# Tuning a minibinder against an RNA 2',3'-cyclic phosphodiesterase

The starting design is a 69-residue, three-helix minibinder that lays its first helix across an RNA 2',3'-cyclic phosphodiesterase from Burkholderiales.

Target: MSADQARLFVALWPAPDVRAALRDWRDAWTWPSSSSPVRTEQLHVTLHFLGNVARERVPELVAGLSVPFEPFELEFGHPELWHGGIAVLAPDVVPQPLLDLHASIGAALEGVGMTPEGRPYKPHVTMGRRAGNAVAPAAGPAIRWQIDGYALMESKLGAGSEYGVVQHYK

Starting design: SREAREIFDDYGEPLYLNLGYLDDDDPDVREYRAIWRAAERGESYETAAERLMRVYNRYIRRRRRARAQ

In silico complex, binder last:
Amino acid sequence: MSADQARLFVALWPAPDVRAALRDWRDAWTWPSSSSPVRTEQLHVTLHFLGNVARERVPELVAGLSVPFEPFELEFGHPELWHGGIAVLAPDVVPQPLLDLHASIGAALEGVGMTPEGRPYKPHVTMGRRAGNAVAPAAGPAIRWQIDGYALMESKLGAGSEYGVVQHYK
Amino acid sequence: SREAREIFDDYGEPLYLNLGYLDDDDPDVREYRAIWRAAERGESYETAAERLMRVYNRYIRRRRRARAQ
């Protein structure tokens, strides 16, 4: 991975109380030793995956991804196990303001010369990978997450790999 | 390596979600599945991660061309 590239995504980034609730529900799963549960500090909802972007473009993205939106509540949810061993927490109801925010950011991405993904948006929190034999809790959680912002994030490589916040938006 | 696995994970989930709306005969779908099966068999994450990035970038270019029509 070249140092002149940043791997970026736009996300709903949980506050500490929501993060702890997500962690607690993740820890209620039975994770086989071959699986990779997502670390607490990495739990999030992706809005847009951007892939590798030249670092010289990051200031343009920071400026261009500011969109207005109204705060809303996102509730979780239930477990799903996707093909390829991706274990997720999905909302029972996708609120329209979340779909609107996703669309607004998609339009903003086009405005800075990027092509958003074409798939229908499916909001979720990834709980684990390589998890085809994991056993979800019998009951979903009752996690209410007040959404009053979003963030441009970087997936940093190397020892202790971390997600870094590039910019918060309100 | 850890870095390669991280790249594999970062690109694999978006591709899964995007490619799920294409026919099984689509070349990107077939390549994605081949990469995934090779990684499951224990092939190097370094090779798999590079291939996933290329499939993702090719898919996005395909989308860009389709939108420009």
């Amino acid at each position: 991975m070249s140092a002149d590239q940043a791997r970026l995504f736009v996300a709903l980034w949980p506050a500490p109380d929501v993060r702890a609730a997500l962690r607690d529900w993740r820890d209620a799963w039975t994770w086989p030793s071959s699986s990779s549960p997502v670390r607490t500090e990495q739990l999030h909802v992706t809005l847009h995956f951007l892939g590798n972007v030249a670092r010289e473009r990051v200031p343009e993205l920071v400026a261009g991804l500011s969109v207005p939106f109204e705060p809303f509540e996102l509730e979780f949810g239930h477990p799903e196990l996707w093909h390829g061993g991706i274990a997720v927490l999905a909302p029972d109801v996708v609120p329209q303001p979340l779909l609107d925010l996703h669309a607004s950011i998609g339009a903003a991405l086009e405005g800075v010369g990027m092509t958003p993904e074409g798939r229908p948006y499916k909001p979720h929190v990834t709980m684990g990978r390589r998890a085809g034999n994991a056993v979800a809790p019998a009951a979903g959680p009752a996690i209410r997450w007040q959404i009053d912002g979003y963030a441009l994030m970087e997936s940093k490589l190397g020892a202790g790999s971390e997600y870094g916040v590039v910019q918060h938006y309100k | 390596s850890r870095e390669a696995r991280e790249i594999f994970d970062d690109y694999g989930e978006p591709l899964y979600l995007n490619l799920g709306y294409l026919d099984d005969d689509d070349p990107d779908v077939r390549e994605y599945r081949a990469i995934w099966r090779a990684a499951e068999r224990g092939e190097s994450y370094e090779t798999a991660a590079e291939r996933l990035m290329r499939v993702y970038n090719r898919y996005i270019r395909r989308r860009r061309r389709a939108r420009a029509q």

Helix 1 makes most of the contacts, meeting the target's strands and the loops around them. Helix 2 touches one loop, and helix 3 reaches toward the target's Phe49 and Glu110. Nothing here is measured in a lab: both the structures and the effect of each substitution are computer predictions.

## 1. What does aspartate do at position 21?

Tyr21→Asp comes out far behind the starting design in the prediction. The helix 1 tyrosine rests against the target's loop residues Arg119 and Pro120, and the variant has no reliable placement. Aspartate's charge could suit an arginine, but it probably cannot replace the ring's broad surface.

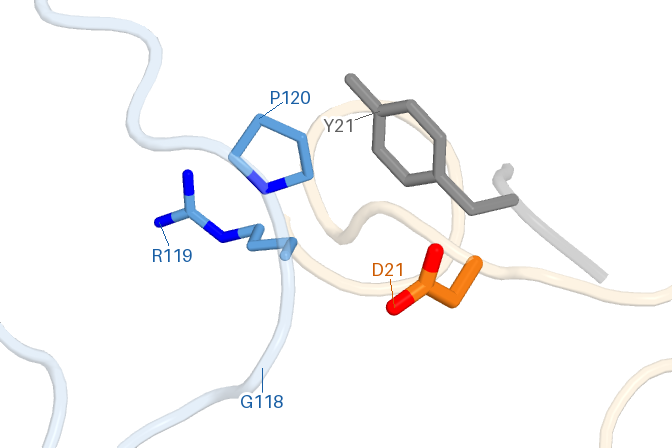
Tyr21→Asp laid onto the earlier design's pose near target Arg119 and Pro120, with the old side chain gray, the new one orange and target residues blue. Throughout, dashed lines are the polar contacts of just the one model drawn; only those that persist from model to model count as bonds in the text.

## 2. Does length matter at position 13?

Glu13→Asp is predicted to weaken binding severely. From mid-helix 1, the glutamate hydrogen-bonds to the target's His124 and Thr126, forms a salt bridge with Arg129 and touches Ile86. The variant's docking is uncertain. Aspartate keeps the charge but is one carbon shorter, perhaps too short to serve all these partners.

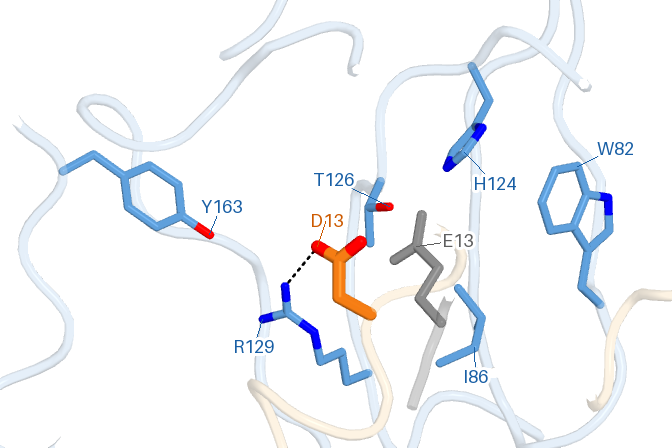
Glu13→Asp near target His124, Thr126 and Arg129.

## 3. What happens when position 10 reverses its charge?

With Asp10→Lys, the design falls far behind in the prediction, and no dependable complex emerges. The helix 1 aspartate makes a salt bridge with the target's Arg7 and a hydrogen bond to Ser155, both on strands. Lysine likely turns that attraction into repulsion.

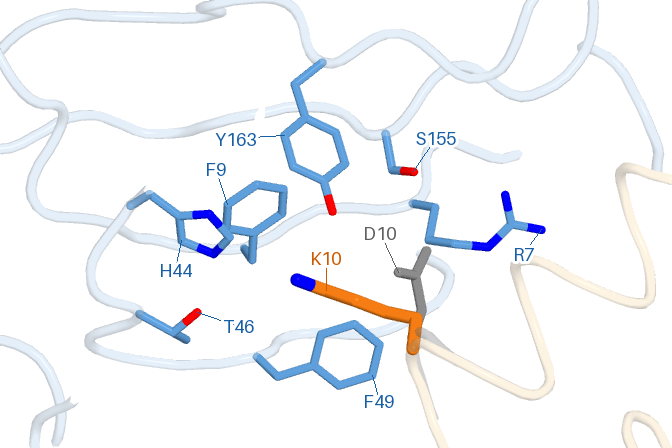
Asp10→Lys near target Arg7 and Ser155.

## 4. Acid or amide at position 6?

Glu6→Gln comes out ahead in the prediction and becomes the working design. This helix 1 residue still touches the target's Ser161, but its hydrogen bond moves from there to Tyr163. The binder's Asp10 also gains a bond to Tyr163, while its Ile7 loses contact with target Met1. An amide, able to both donate and accept hydrogen bonds, may fit this polar patch better.

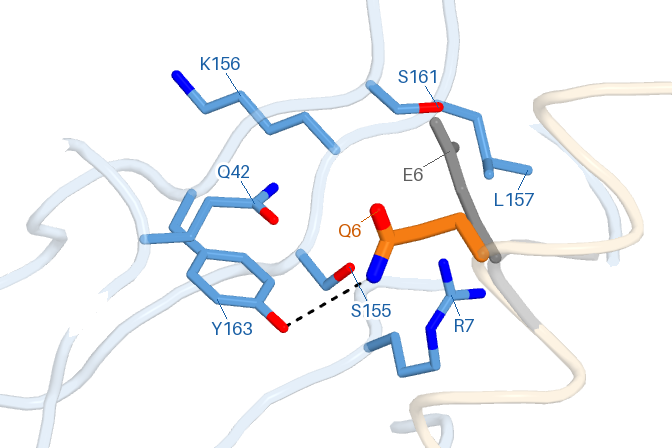
Glu6→Gln near target Ser161 and Tyr163.

## 5. How does tryptophan fare at position 17?

Leu17→Trp is predicted to weaken binding, so leucine stays. Both side chains reach from helix 1 to the target's Trp82 and Arg119. Tryptophan adds His124, and the binder's Asn18 gains a hydrogen bond to the backbone of target Gly118. These added contacts don't explain the setback.

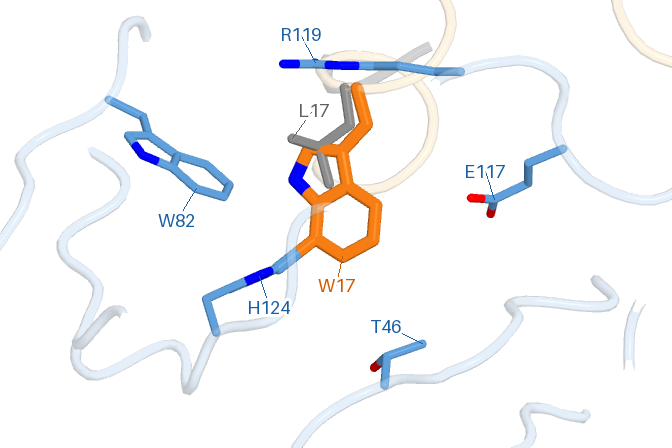
Leu17→Trp near target Trp82, Arg119 and His124.

## 6. What does Asp13 do alongside Gln6?

Glu13→Asp, now made in the working design, again lands far behind in the prediction. Where glutamate links the target's His124, Thr126 and Arg129, the variant cannot be placed with confidence. Gln6 does not make up for the shorter acid.

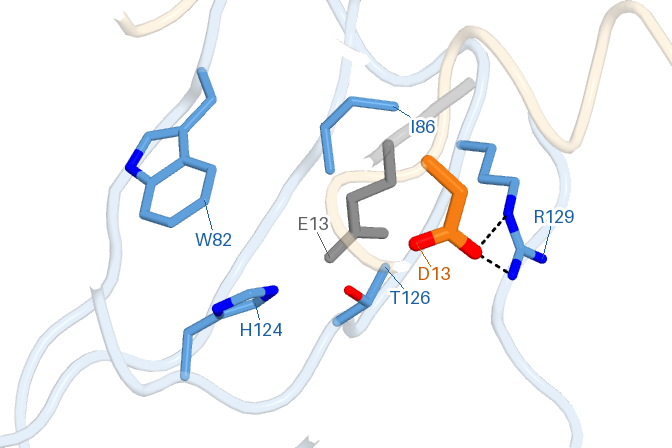
Glu13→Asp near target His124, Thr126 and Arg129.

## 7. What about aspartate at position 16?

Tyr16→Asp is predicted to weaken binding sharply, leaving the binder's position unresolved. The helix 1 tyrosine lies against the target's Trp82, His83 and Ile86 and hydrogen-bonds to the His83 backbone. Aspartate may be too short to reach this patch.

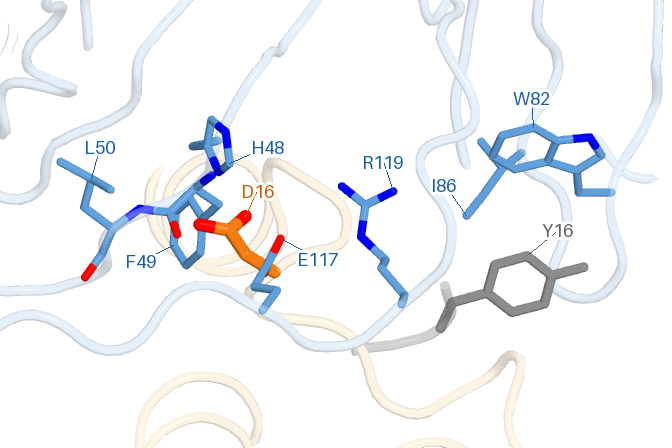
Tyr16→Asp laid onto the earlier design's pose, near target Trp82 and Ile86.

## 8. How does position 7 respond to a bigger side chain?

Ile7→Trp puts the variant far behind in the prediction, with no trustworthy binding mode. The isoleucine sits on helix 1 against the target's Arg7 and Leu157. That space plausibly suits a compact hydrophobic group and is too tight for a double ring.

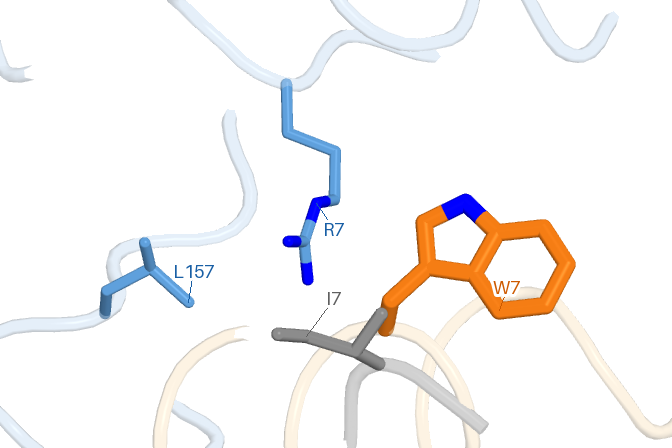
Ile7→Trp near target Arg7 and Leu157.

## 9. Acid or amide at position 3?

Glu3→Gln leaves predicted binding about the same and is not kept. Near the start of helix 1, glutamine still touches the target's Leu157 but gives up Gly158, including a backbone hydrogen bond. The binder's Gln6 also loses its bond to target Tyr163, so neither bond seems decisive here.

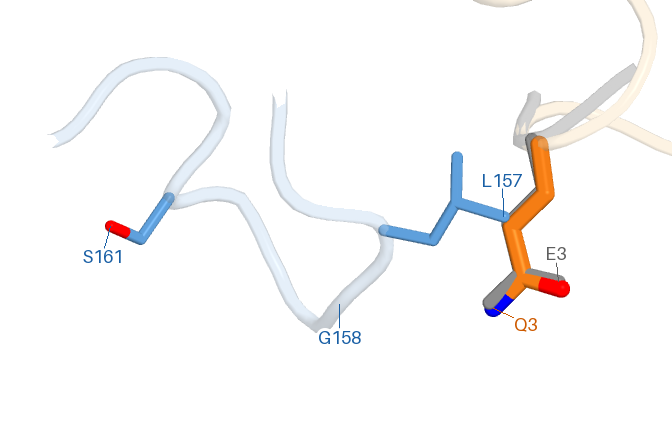
Glu3→Gln near target Leu157 and Gly158.

## 10. Which ring suits position 56?

Tyr56→Trp is predicted to strengthen binding and joins the working design. From helix 3, tyrosine touches the target's Phe49 and hydrogen-bonds to its backbone and to Glu117. Tryptophan drops both bonds and lies against both residues. Its larger face probably repays the loss by covering more surface.

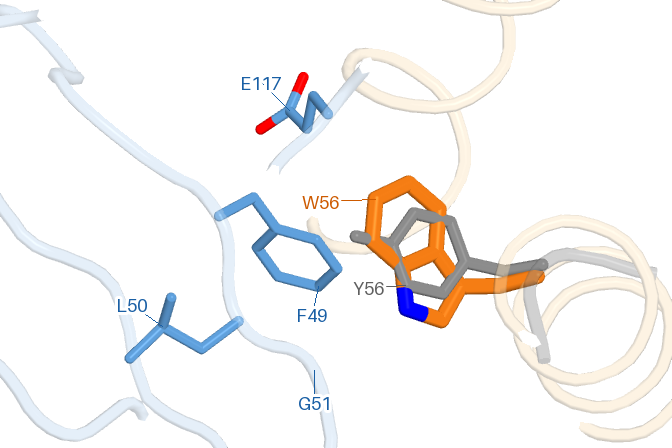
Tyr56→Trp near target Phe49 and Glu117.

## 11. Proline or alanine at position 14?

Pro14→Ala comes out roughly level in the prediction, and proline stays. Alanine generally favors a helix, but either residue touches the target's Phe49 from helix 1. Elsewhere, small changes may cancel: the binder's Leu17 and Arg64 gain contacts while its Asp10 and Glu13 lose some.

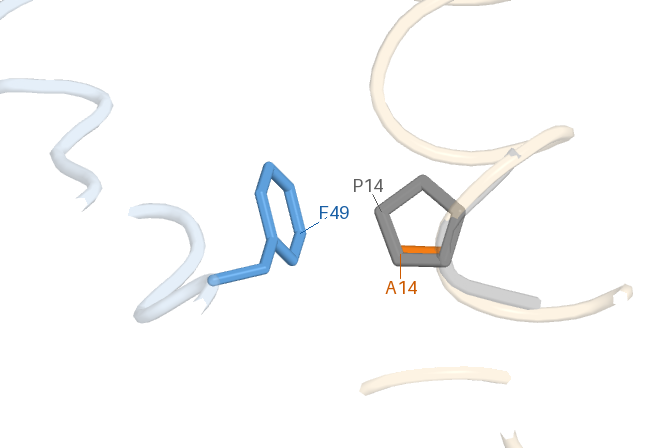
Pro14→Ala beside target Phe49.

## 12. What do three neighboring substitutions do together?

Gly12→Gln, Glu13→Asp and Pro14→Ala together come out behind in the prediction and are set aside. In helix 1, Gln12 newly touches the target's Ile86, and Ala14 still meets Phe49. Asp13 holds the target's Thr126 and Arg129 but loses His124 and Ile86. New hydrogen bonds form from binder Asn18 and Tyr45 to the target's Gly118 backbone and Arg130, respectively. Asp13 is the likely culprit, given its earlier results, though this time the complex holds together.

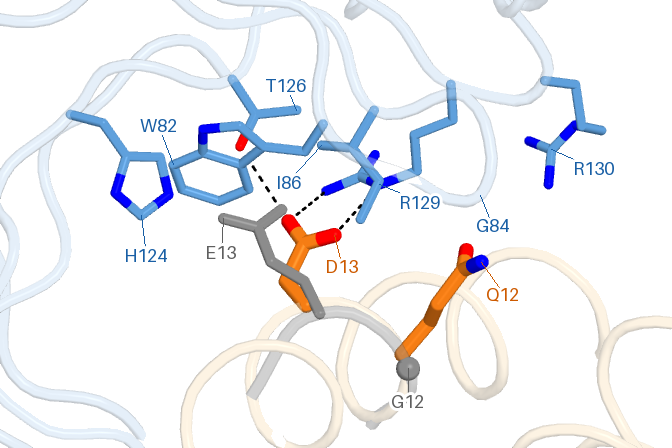
Glu13→Asp and Gly12→Gln near target Ile86, His124, Thr126 and Arg129.

## 13. What does Gln12 do alone?

Gly12→Gln makes little difference to predicted binding, so the working design stands. Glycine has no steady target contact, whereas glutamine touches the target's Ile86 and hydrogen-bonds to the Gly84 backbone. The binder's Glu13 also picks up target Trp82. The contacts don't explain the tie, but it strengthens the case against Asp13 in the previous variant.

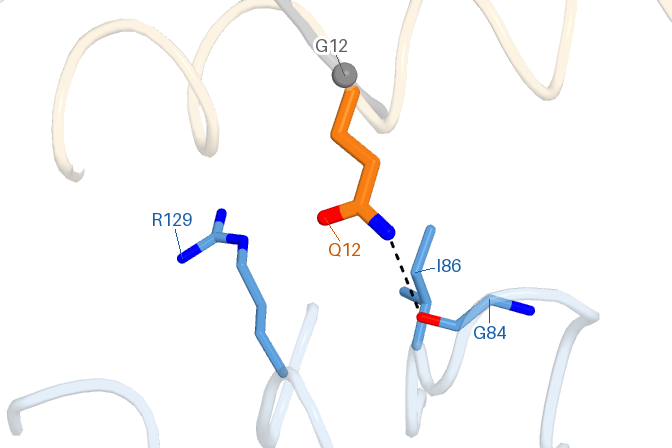
Gly12→Gln near target Gly84 and Ile86.

## 14. How does serine compare at position 6?

Gln6→Ser is predicted to weaken binding greatly, and the variant finds no convincing position. In the current working design, glutamine hydrogen-bonds to the target's Gln42 and Tyr163 and touches Ser161. Serine is polar too, but presumably lacks the reach that glutamine and glutamate share.

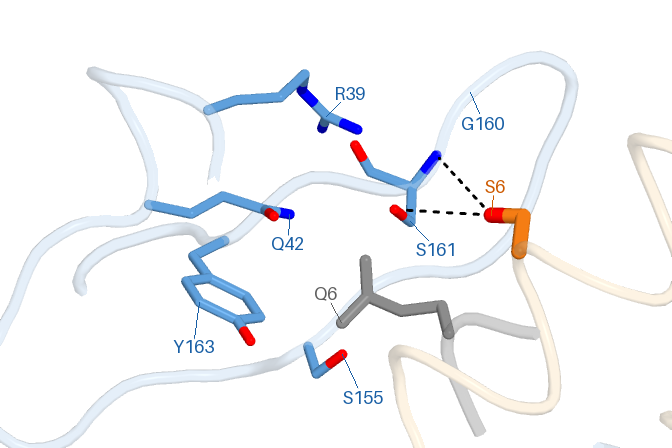
Gln6→Ser near target Gln42, Ser161 and Tyr163.

## 15. Arginine or lysine at position 67?

Arg67→Lys roughly ties with the working design in the prediction and is not adopted. At the end of helix 3, either residue forms a salt bridge with the target's Glu110, suggesting that either positive group will do. The binder's Gln6 loses its bond to target Gln42 without apparent cost.

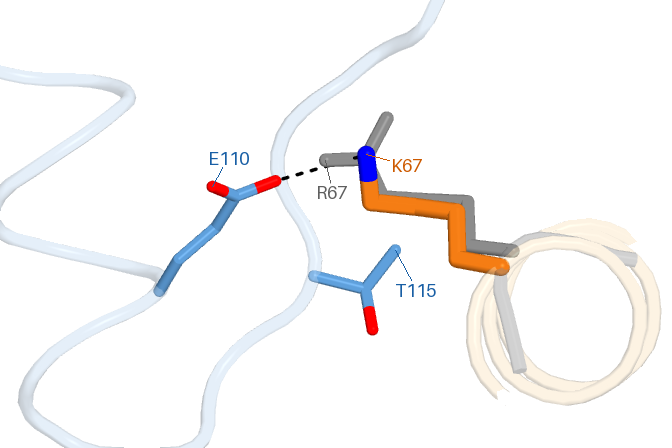
Arg67→Lys near target Glu110.

## 16. What happens when positions 8, 12 and 16 change together?

Phe8→Tyr, Gly12→Gln and Tyr16→Glu come out ahead in the prediction, and all three helix 1 substitutions are carried forward. Position 8 only grazes the target's Arg130, before and after. Gln12 again reaches the target's Gly84 backbone and Ile86. Glu16 gives up target Trp82, keeps His83 and Ile86, and hydrogen-bonds to the His83 side chain instead of its backbone.

Glutamate may reach where aspartate could not, so a ring is not essential here. Gln12 alone was neutral and the other two were never tested singly, so the credit belongs to the set.

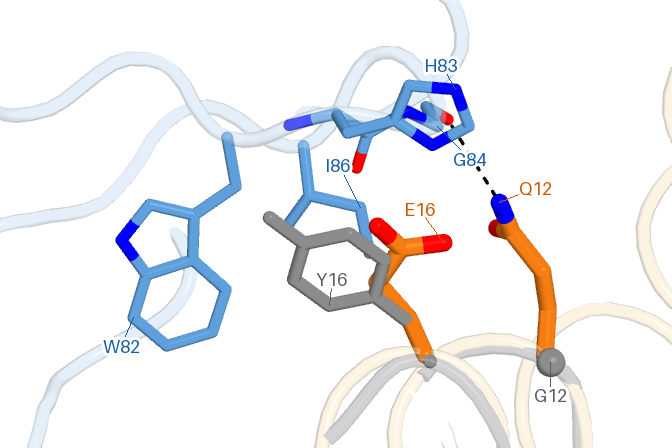
Tyr16→Glu and Gly12→Gln near target His83, Gly84 and Ile86.

## 17. What does Asp21 do in this background?

Tyr21→Asp is predicted to weaken binding, though less drastically than in the first variant, and tyrosine stays. The binder still docks, but aspartate loses the target's Arg119 and Pro120 and only brushes His83. This again suggests that the ring's contact with that loop matters.

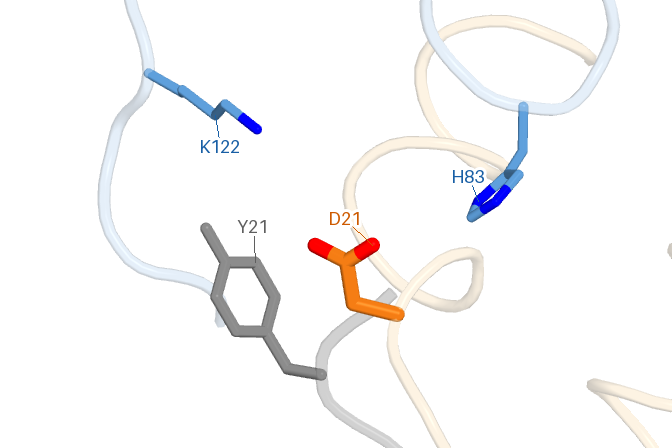
Tyr21→Asp with the old binder laid onto the new pose, near target His83 and Lys122.

## What does this target want from a binder?

The best design overall is variant 16, carrying Glu6→Gln, Phe8→Tyr, Gly12→Gln, Tyr16→Glu and Tyr56→Trp. It comes out far ahead of the start in the prediction, with a confidently modelled interface.

Final design: SREARQIYDDYQEPLELNLGYLDDDDPDVREYRAIWRAAERGESYETAAERLMRVWNRYIRRRRRARAQ

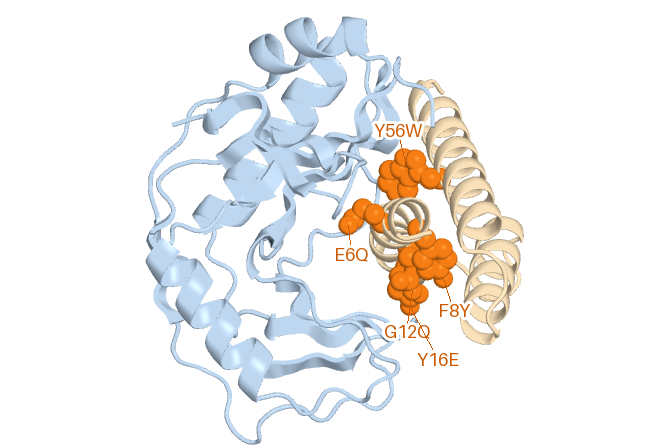
The final complex, with the target pale blue, the binder pale orange and side chains that differ from the start as orange spheres.

The predictions favor a first helix whose polar side chains have the right charge and reach. Binder Asp10 pairs with target Arg7, binder Glu13 spans target His124, Thr126 and Arg129, and binder Gln6 reaches toward target Ser161 and Tyr163. Position 16 works with tyrosine and does better as glutamate in the company of Tyr8 and Gln12.

They also favor hydrophobic groups sized to their sites: compact Ile7 and Leu17 on the binder, a ring at 21 against target Arg119 and Pro120, and tryptophan at 56 against target Phe49 and Glu117. Binder positions 3, 12, 14 and 67 tolerate the alternatives tried.

The changes to avoid, by these predictions, are lysine at 10, tryptophan at 7 or 17, serine at 6, and aspartate at 13, 16 or 21.